Reading a nanobody interface with a DUF4325 domain, edit by edit

The surface this nanobody covers is made of a short strand and the helices beside it, where hydrophobic side chains lie within a rim of polar and charged ones. It belongs to a DUF4325 domain-containing protein from Bacteroidota. All complex structures here are computed, and effects on binding are judged from those models rather than measured.

The target sequence is: MIHLKVKDVIGTNLAVSTENGEKVYKEIEKNLNQGETVILDFYDISLIITAFLNAAIGSLFRDQKYTTKFLNENVLLKNIDSSDTQLFIEVINRAKEYFANKDFIDKNNQDSIYGKD

The starting nanobody is: QVQLQESGGGLVQAGGSLKLSCTASGLAFRLYAMGWFRQIARKKREFVASIIIEDGTTNYLDSVKGRFIISRDDAKNTLYLQMNSLKPEDTAVYYCAAQDSDIIPINFDYMNYWGQGTQVTVSS

This is the structural model for those sequences.
């Protein structure tokens, strides 16, 4: 089991960029590929926005390299401020809904693949 | 282990109200969070509302904000969901859920403990 502090991975307490989200995604993926369970720790993160979360954790669902069950068993979240709960729910549910209904969504919402995830 | 029992479901006309109850029993001495989820026929279970036990912070699905009120009676170890201004699209099986840890699986609609569910049917 590997404990990843987001602040340490991105070097700032501001989780506000796609670039920093991608750094977190790569660290999660690296450790999962090594057979590790990951705790992603948001201690001392003062701001989180959608662009960061889409890149960091939404991408784990969108890439379809892992099942939802596998991710739920092997990626754990810690120190989520209660004020950020809705943001996490929205990002994760949208990522899961897109890939659970890919054929249907492809007919009705092509722009979401090329949009501002 | 924690056991959750829902009650208060039933049939109601659109625009009406229902109050769901969920009583927690068992060996869990300190819960971190409790919440309500619902499963509309042939769809995935979706988050409805949650409450953090220690500080009372609440969160709601956007489509129920202002209509649903989550609350808790700590003395009775009972969770409530007051559902007002009900719409036919609120028809679902409503599940009480609880989490005993601040370490949460990445899928935020995952809780450690689940009730059996109570049917809510809103007729037009």
């Amino acid at each position: 089991m590997i404990h990843l502090k987001v602040k340490d991975v991105i070097g700032t307490n501001l989780a506000v960029s796609t670039e920093n989200g991608e750094k977190v995604y790569k660290e999660i993926e690296k450790n999962l590929n090594q057979g590790e369970t990951v705790i992603l720790d948001f201690y001392d993160i003062s701001l989180i926005i959608t662009a960061f979360l889409n890149a960091a954790i939404g991408s784990l669902f969108r890439d379809q390299k892992y099942t939802t069950k596998f991710l739920n068993e092997n990626v754990l979240l810690k120190n989520i401020d209660s004020s950020d709960t809705q943001l996490f729910i929205e990002v994760i549910n949208r990522a899961k809904e897109y890939f659970a209904n890919k054929d249907f969504i492809d007919k009705n919402n092509q722009d979401s693949i090329y949009g501002k995830d | 282990q924690v056991q959750l029992q829902e009650s208060g479901g039933g049939l109601v006309q659109a625009g009406g109200s229902l109050k769901l109850s969920c009583t927690a029993s068992g060996l869990a001495f300190r819960l971190y969070a409790m919440g309500w989820f619902r499963q509309i026929a042939r769809k995935k279970r979706e988050f409805v509302a949650s409450i953090i036990i220690e500080d009372g912070t609440t969160n709601y699905l956007d489509s129920v904000k202002g209509r649903f009120i989550i609350s808790r009676d700590d003395a009775k170890n009972t969770l409530y969901l007051q559902m007002n201004s009900l719409k036919p699209e609120d028809t679902a099986v409503y599940y009480c859920a609880a989490q005993d840890s601040d370490i949460i699986p990445i899928n935020f609609d995952y809780m450690n403990y689940w009730g059996q569910g109570t049917q809510v049917t809103v007729s037009s």

Numbering runs sequentially along each chain and follows no antibody scheme. Initially, the binder's CDR3 loop pairs its backbone with the target's Val75 and Leu77 and sets Ile106 and Phe108 against the hydrophobic patch, while CDR2 and the framework touch the helix running from the target's Ser82. Every edit is in the binder, and each variant is compared with the baseline, the best design up to that point.

What happens on changing threonine 57 to valine in CDR2, with asparagine 107 to alanine and phenylalanine 108 to tyrosine in CDR3? Predicted affinity rises, and this variant becomes the baseline. Val57 rests on the target's Ser82 as threonine did. Ala107 gives up asparagine's hydrogen bond to the target's Lys96, but keeps the backbone bond to Asn72 and now touches Phe61. Tyr108 loses contact with the target's Thr85 while staying against Leu77, Ile80, Phe88, Ile89 and Ile92, a greasy surface suited to an aromatic ring. New backbone hydrogen bonds also join the binder's Tyr60 to Gln86 and its Ile106 to Asn72. No single edit can be given the credit.

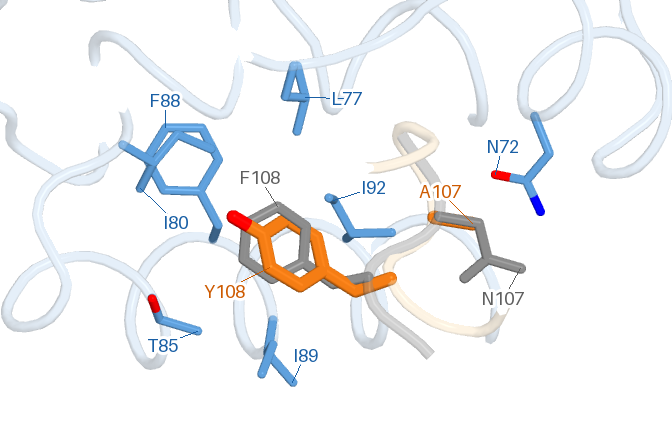
Phenylalanine 108 to tyrosine and asparagine 107 to alanine are shown near the target's Asn72, Leu77, Phe88 and Ile92, with old side chains gray, new ones orange and target residues blue. In every panel, a dashed line is a polar contact in that particular model; the description keeps to bonds found in a majority of the models.

How does CDR3 respond to aspartate 102 to glutamate, alanine 107 to histidine and tyrosine 110 to valine? The combination is predicted to be severely damaging, and the baseline stays. Previously Asp102 grazed the target's strand around Lys78, Tyr110 grazed Asn72, and Ala107 sat against Phe61. The variant cannot be placed reliably on the target, so its contacts are unknown. Histidine may crowd the spot alanine occupied, but the other edits could equally be responsible.

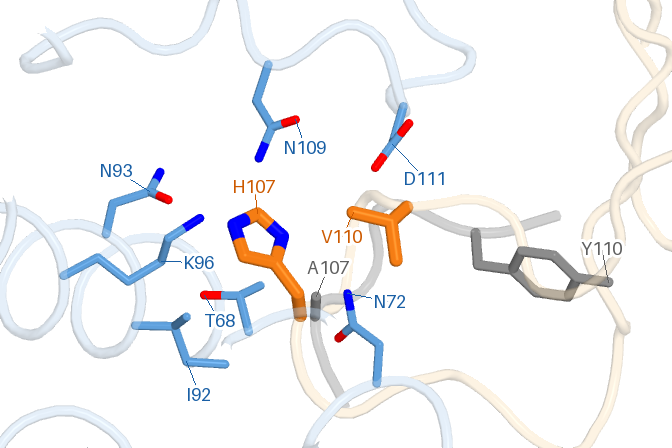
Alanine 107 to histidine and tyrosine 110 to valine appear with the target's Thr68, Asn72, Ile92 and Lys96.

What follows from glutamate 54 to lysine in CDR2? This edit is predicted to be advantageous and is carried forward. Neither side chain makes a lasting contact with the target, so contacts do not explain the gain. Reversing the charge might improve longer-range electrostatics, though that is conjecture.

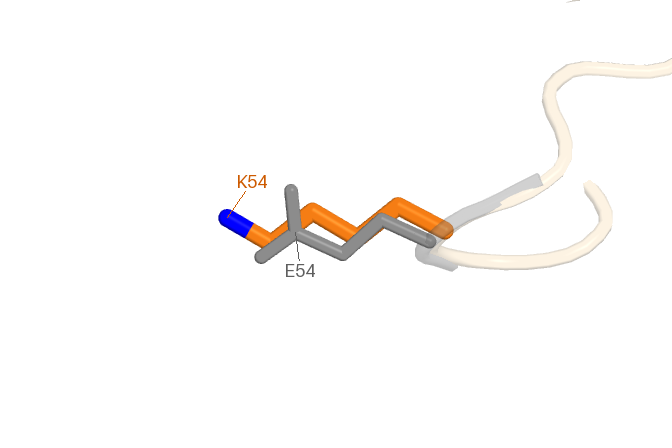
Glutamate 54 to lysine is shown with no target residue near enough to draw.

What about alanine 107 to valine, alone, in CDR3? Predicted affinity falls, so alanine stays. Valine keeps the contact with the target's Phe61 and the backbone bond to Asn72, and adds packing against Thr68, Asn72 and Lys96. Binder Ile104 also settles onto Leu77. However, the binder's Ile106 and Asp109 lose their hydrogen bonds to Asn72, and Tyr108 leaves Ile92. The branched side chain seems to nudge the loop out of position, gaining local contacts at its neighbours' expense.

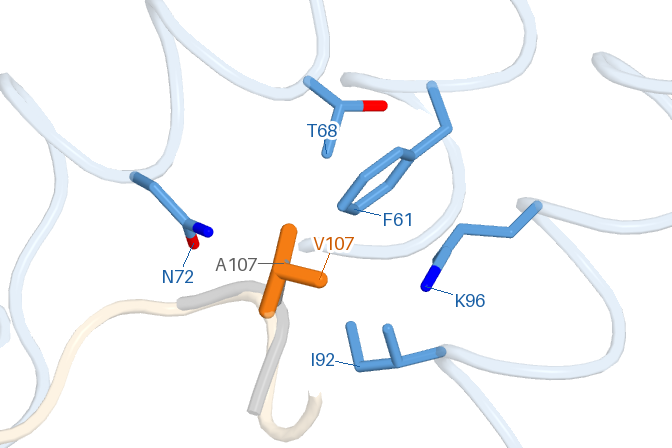
Alanine 107 to valine is drawn among the target's Phe61, Thr68, Asn72, Ile92 and Lys96.

What is the result of aspartate 55 to leucine in CDR2, together with alanine 107 to leucine and aspartate 109 to leucine in CDR3? These edits are predicted to destabilize the complex greatly and are dropped. In the baseline, Asp55 hydrogen-bonds to the target's Ser82, while Asp109 bonds to Asn72 and forms a salt bridge with Lys96. Leucine's side chain can do none of this, and at 107 it adds bulk where valine was already unfavourable. No dependable arrangement of the complex emerges, and the blame cannot be divided.

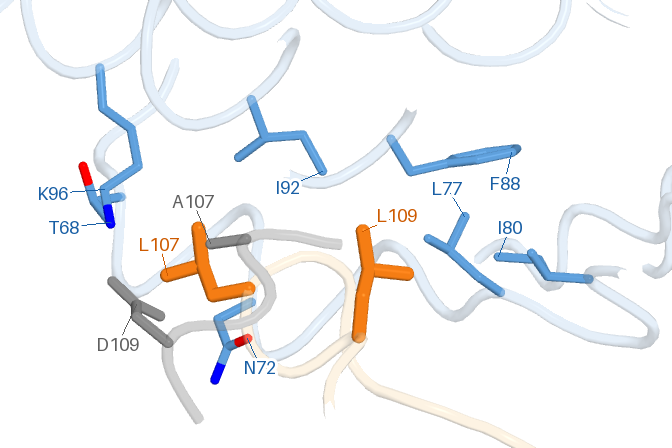
Alanine 107 to leucine and aspartate 109 to leucine are shown with target residues including Thr68, Asn72, Ile92 and Lys96.

What does asparagine 112 to aspartate do in CDR3? It is predicted to stabilize the complex and joins the baseline. Position 112 has no consistent target contact before or after, but a salt bridge appears elsewhere, between the binder's framework Asp62 and the target's Arg94. Any benefit is presumably indirect, perhaps through the loop's shape or charge.

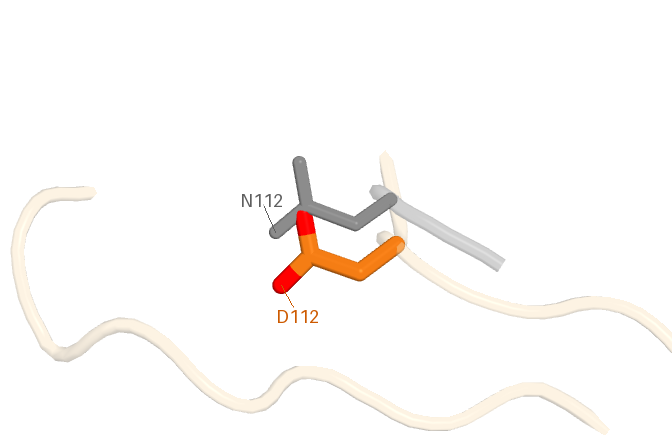
Asparagine 112 to aspartate is shown without target residues, as none lies close by.

How does alanine 33 to methionine in CDR1 fare? The edit is predicted to be damaging, and alanine is retained. Neither residue steadily touches the target, yet the bridge from the binder's Asp62 to Arg94 disappears. The longer side chain may disturb how the nanobody sits, although the contacts offer no direct explanation.

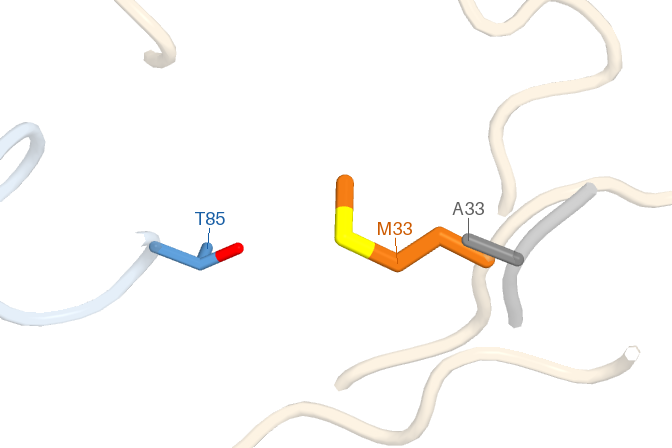
Alanine 33 to methionine appears beside the target's Thr85.

What comes of serine 50 to phenylalanine in CDR2? Predicted affinity falls, leaving the baseline unchanged. Serine lightly brushes the target's Ile89, whereas phenylalanine brushes Thr85 instead. The large ring finds no substantial packing, which suggests that it adds bulk against this helix with little in return.

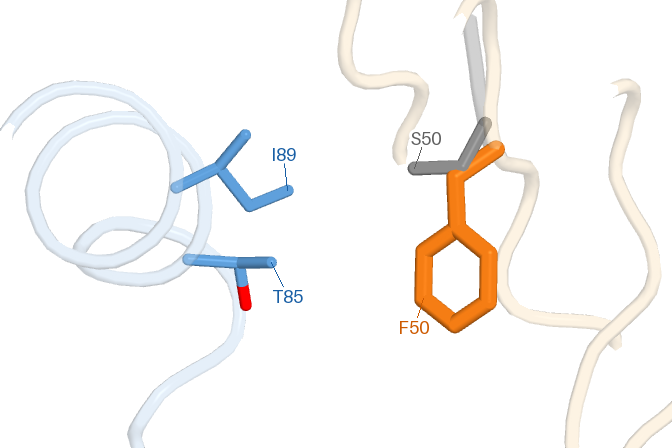
Serine 50 to phenylalanine is drawn with the target's Thr85 and Ile89.

What is the effect of aspartate 102 to glutamate by itself in CDR3? Predicted affinity falls sharply, and aspartate stays. Both residues only skim the target's Leu77 and Lys78, and the losses occur elsewhere: the binder's Ile52 leaves Ser82, Asn59 stops packing on Gln86, and Ala107 loses a backbone hydrogen bond to Lys96. Since the charge is unchanged, the shorter side chain may help hold CDR3 in shape. This edit could have been enough to undermine the earlier variant that contained it.

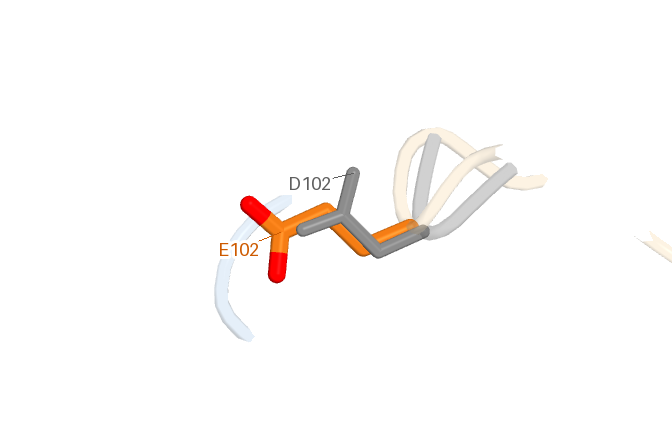
Aspartate 102 to glutamate is shown with no target residue within drawing range.

What if CDR3 takes proline 105 to alanine, tyrosine 108 to arginine and aspartate 109 to threonine? The set is predicted to be highly damaging and is discarded. Baseline Pro105 lies against the target's Asn72 and Leu76, Tyr108 covers the hydrophobic patch, and Asp109 pairs with Lys96. The variant's position is too uncertain to assign contacts. A looser backbone, a charge facing nonpolar residues and a missing salt bridge are all plausible causes.

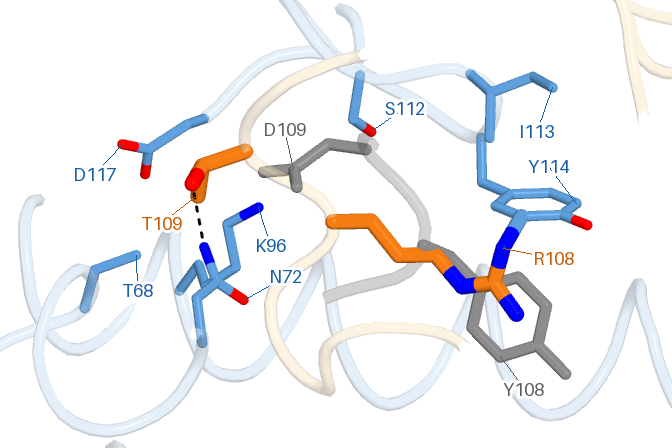
Tyrosine 108 to arginine and aspartate 109 to threonine appear with target residues including Thr68, Asn72, Lys96 and Tyr114.

Where do phenylalanine 29 to serine in CDR1 and methionine 111 to tyrosine in CDR3 lead? Predicted affinity rises, and both edits are kept. Neither position holds a steady target contact in either form, though the binder's Lys44 newly touches the target's Ala100. That hardly explains the gain, and the roles of the two edits cannot be separated.

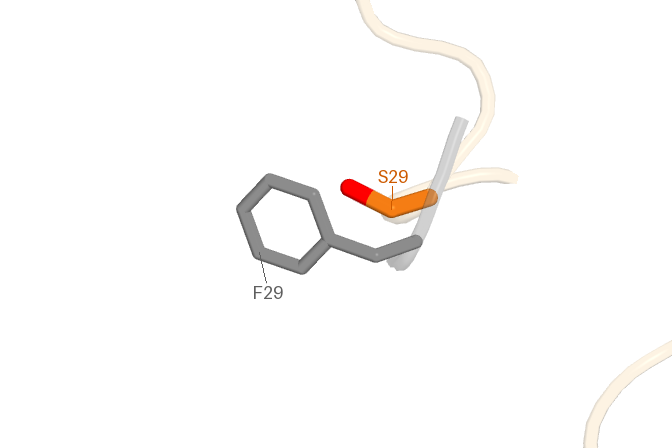
Phenylalanine 29 to serine is shown with no target residue close enough to include.

How does tyrosine 110 to aspartate in CDR3 turn out? It is predicted to be advantageous and enters the baseline. Where tyrosine only grazed the target's Asn72, aspartate packs against it, while the contact between binder Lys44 and Ala100 is lost. A small acidic residue may suit this polar rim, with the target's Lys69 nearby, although no salt bridge is seen.

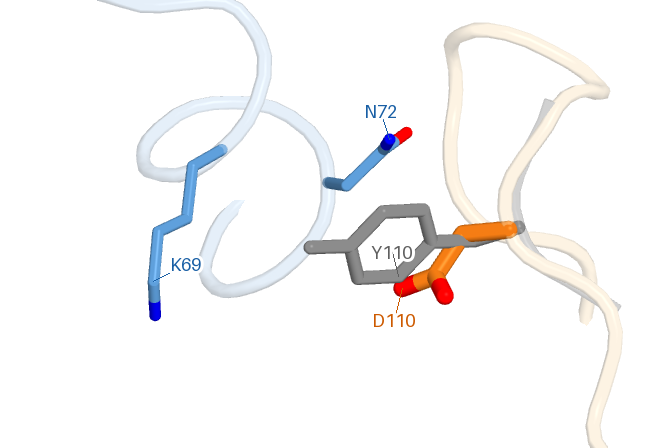
Tyrosine 110 to aspartate is drawn beside the target's Lys69 and Asn72.

What happens with aspartate 109 to leucine alone in CDR3? This is predicted to destabilize the complex severely, so aspartate remains. Leucine can supply neither the hydrogen bond to the target's Asn72 nor the salt bridge to Lys96, and the model no longer settles on a credible complex. With the edit isolated, the likely lesson is that this site needs aspartate's polar, charged group, consistent with the earlier variants carrying leucine or threonine here.

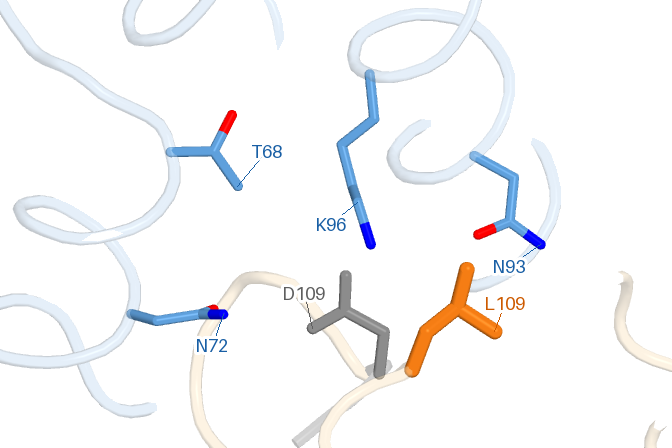
Aspartate 109 to leucine appears with the target's Thr68, Asn72, Asn93 and Lys96.

What about tyrosine 32 to histidine in CDR1, combined with aspartate 102 to threonine and isoleucine 106 to leucine in CDR3? Predicted affinity falls steeply, and the baseline holds. His32 loses tyrosine's faint contact with the target's Ile80, and Thr102 brushes Leu77 but no longer Lys78. Leu106 keeps isoleucine's packing against Ile57, Phe61, Leu71, Val75 and Leu77, along with its backbone bonds. The binder's Asp110 leaves Asn72. These modest shifts scarcely explain so large a drop; position 102 is a suspect given the glutamate result, but is not isolated here.

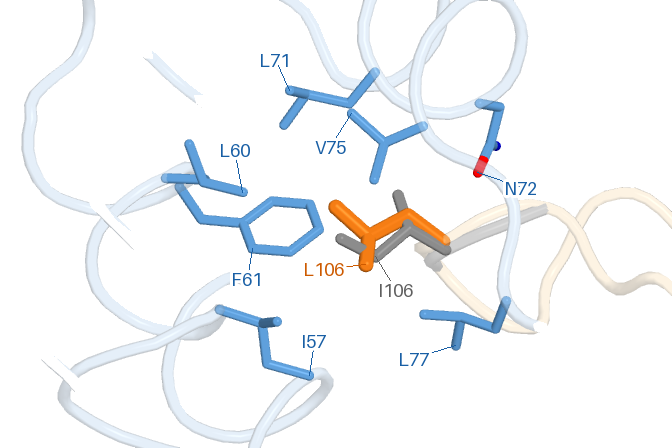
Isoleucine 106 to leucine is shown among the target's Ile57, Leu60, Phe61, Leu71, Val75 and Leu77.

What results from isoleucine 103 to leucine and isoleucine 106 to aspartate in CDR3? The pair is predicted to be very damaging and is not kept. Baseline Ile103 rests on the target's Leu76 and Lys78, and Ile106 occupies the hydrophobic pocket. The variant yields no trustworthy binding geometry. Burying a charge at 106 is the likelier problem, though the milder edit at 103 may contribute.

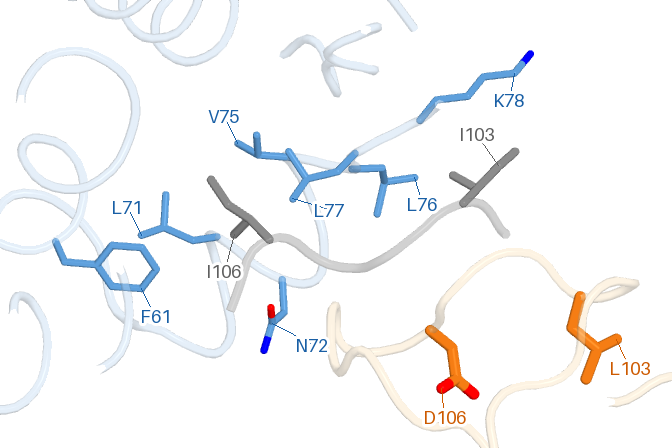
Isoleucine 106 to aspartate and isoleucine 103 to leucine are overlaid on the baseline's pose, near the target's Phe61, Leu71, Leu76 and Lys78.

How does the complex respond to tyrosine 108 to aspartate in CDR3? Predicted affinity falls a long way, and tyrosine stays. The ring covered the target's Leu77, Thr85, Phe88, Ile89 and Ile92, whereas aspartate merely grazes Ile89. The binder's Ile106 also loses its backbone bond to Asn72. A short, charged side chain apparently cannot cover this nonpolar surface or support the neighbouring loop.

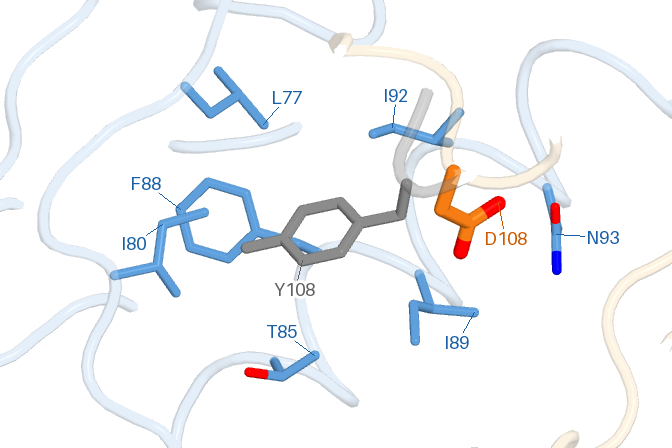
Tyrosine 108 to aspartate is drawn with target residues including Leu77, Phe88, Ile89 and Ile92.

The best design overall is the baseline reached with tyrosine 110 to aspartate. It also carries Ser29, Lys54, Val57, Ala107, Tyr108, Tyr111 and Asp112. Its interface is modelled with confidence, and its predicted affinity is far above that of the start.

Its sequence is: QVQLQESGGGLVQAGGSLKLSCTASGLASRLYAMGWFRQIARKKREFVASIIIKDGVTNYLDSVKGRFIISRDDAKNTLYLQMNSLKPEDTAVYYCAAQDSDIIPIAYDDYDYWGQGTQVTVSS

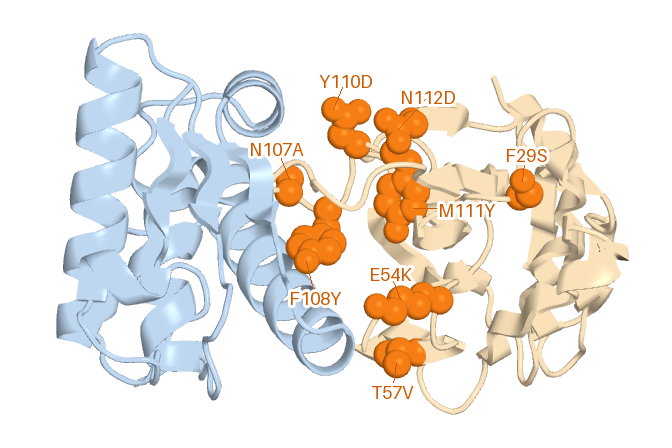
The whole final complex shows the target in pale blue and the binder in pale orange, with side chains that differ from the start as orange spheres.

For this target, the predictions favour a CDR3 that pairs its backbone with the target's Val75 and Leu77, with the binder's Ile103 and Pro105 resting on Leu76. They favour a hydrophobic residue such as isoleucine at binder position 106, tiny alanine at 107, and an aromatic ring at 108 over the target's Phe88, Ile89 and Ile92. At the rim, they favour aspartate at binder position 109 for the target's Asn72 and Lys96, and aspartate at 110 beside Asn72. The binder's Asp102 is best preserved despite its faint contacts. Further support in the model comes from binder Asp55, Asn59, Tyr60 and Lys65, which make polar contacts with the target's Ser82, Gln86 and Glu90. The predictions argue against charge at binder positions 106 and 108, leucine at 109, and added bulk at 33, 50 and 107.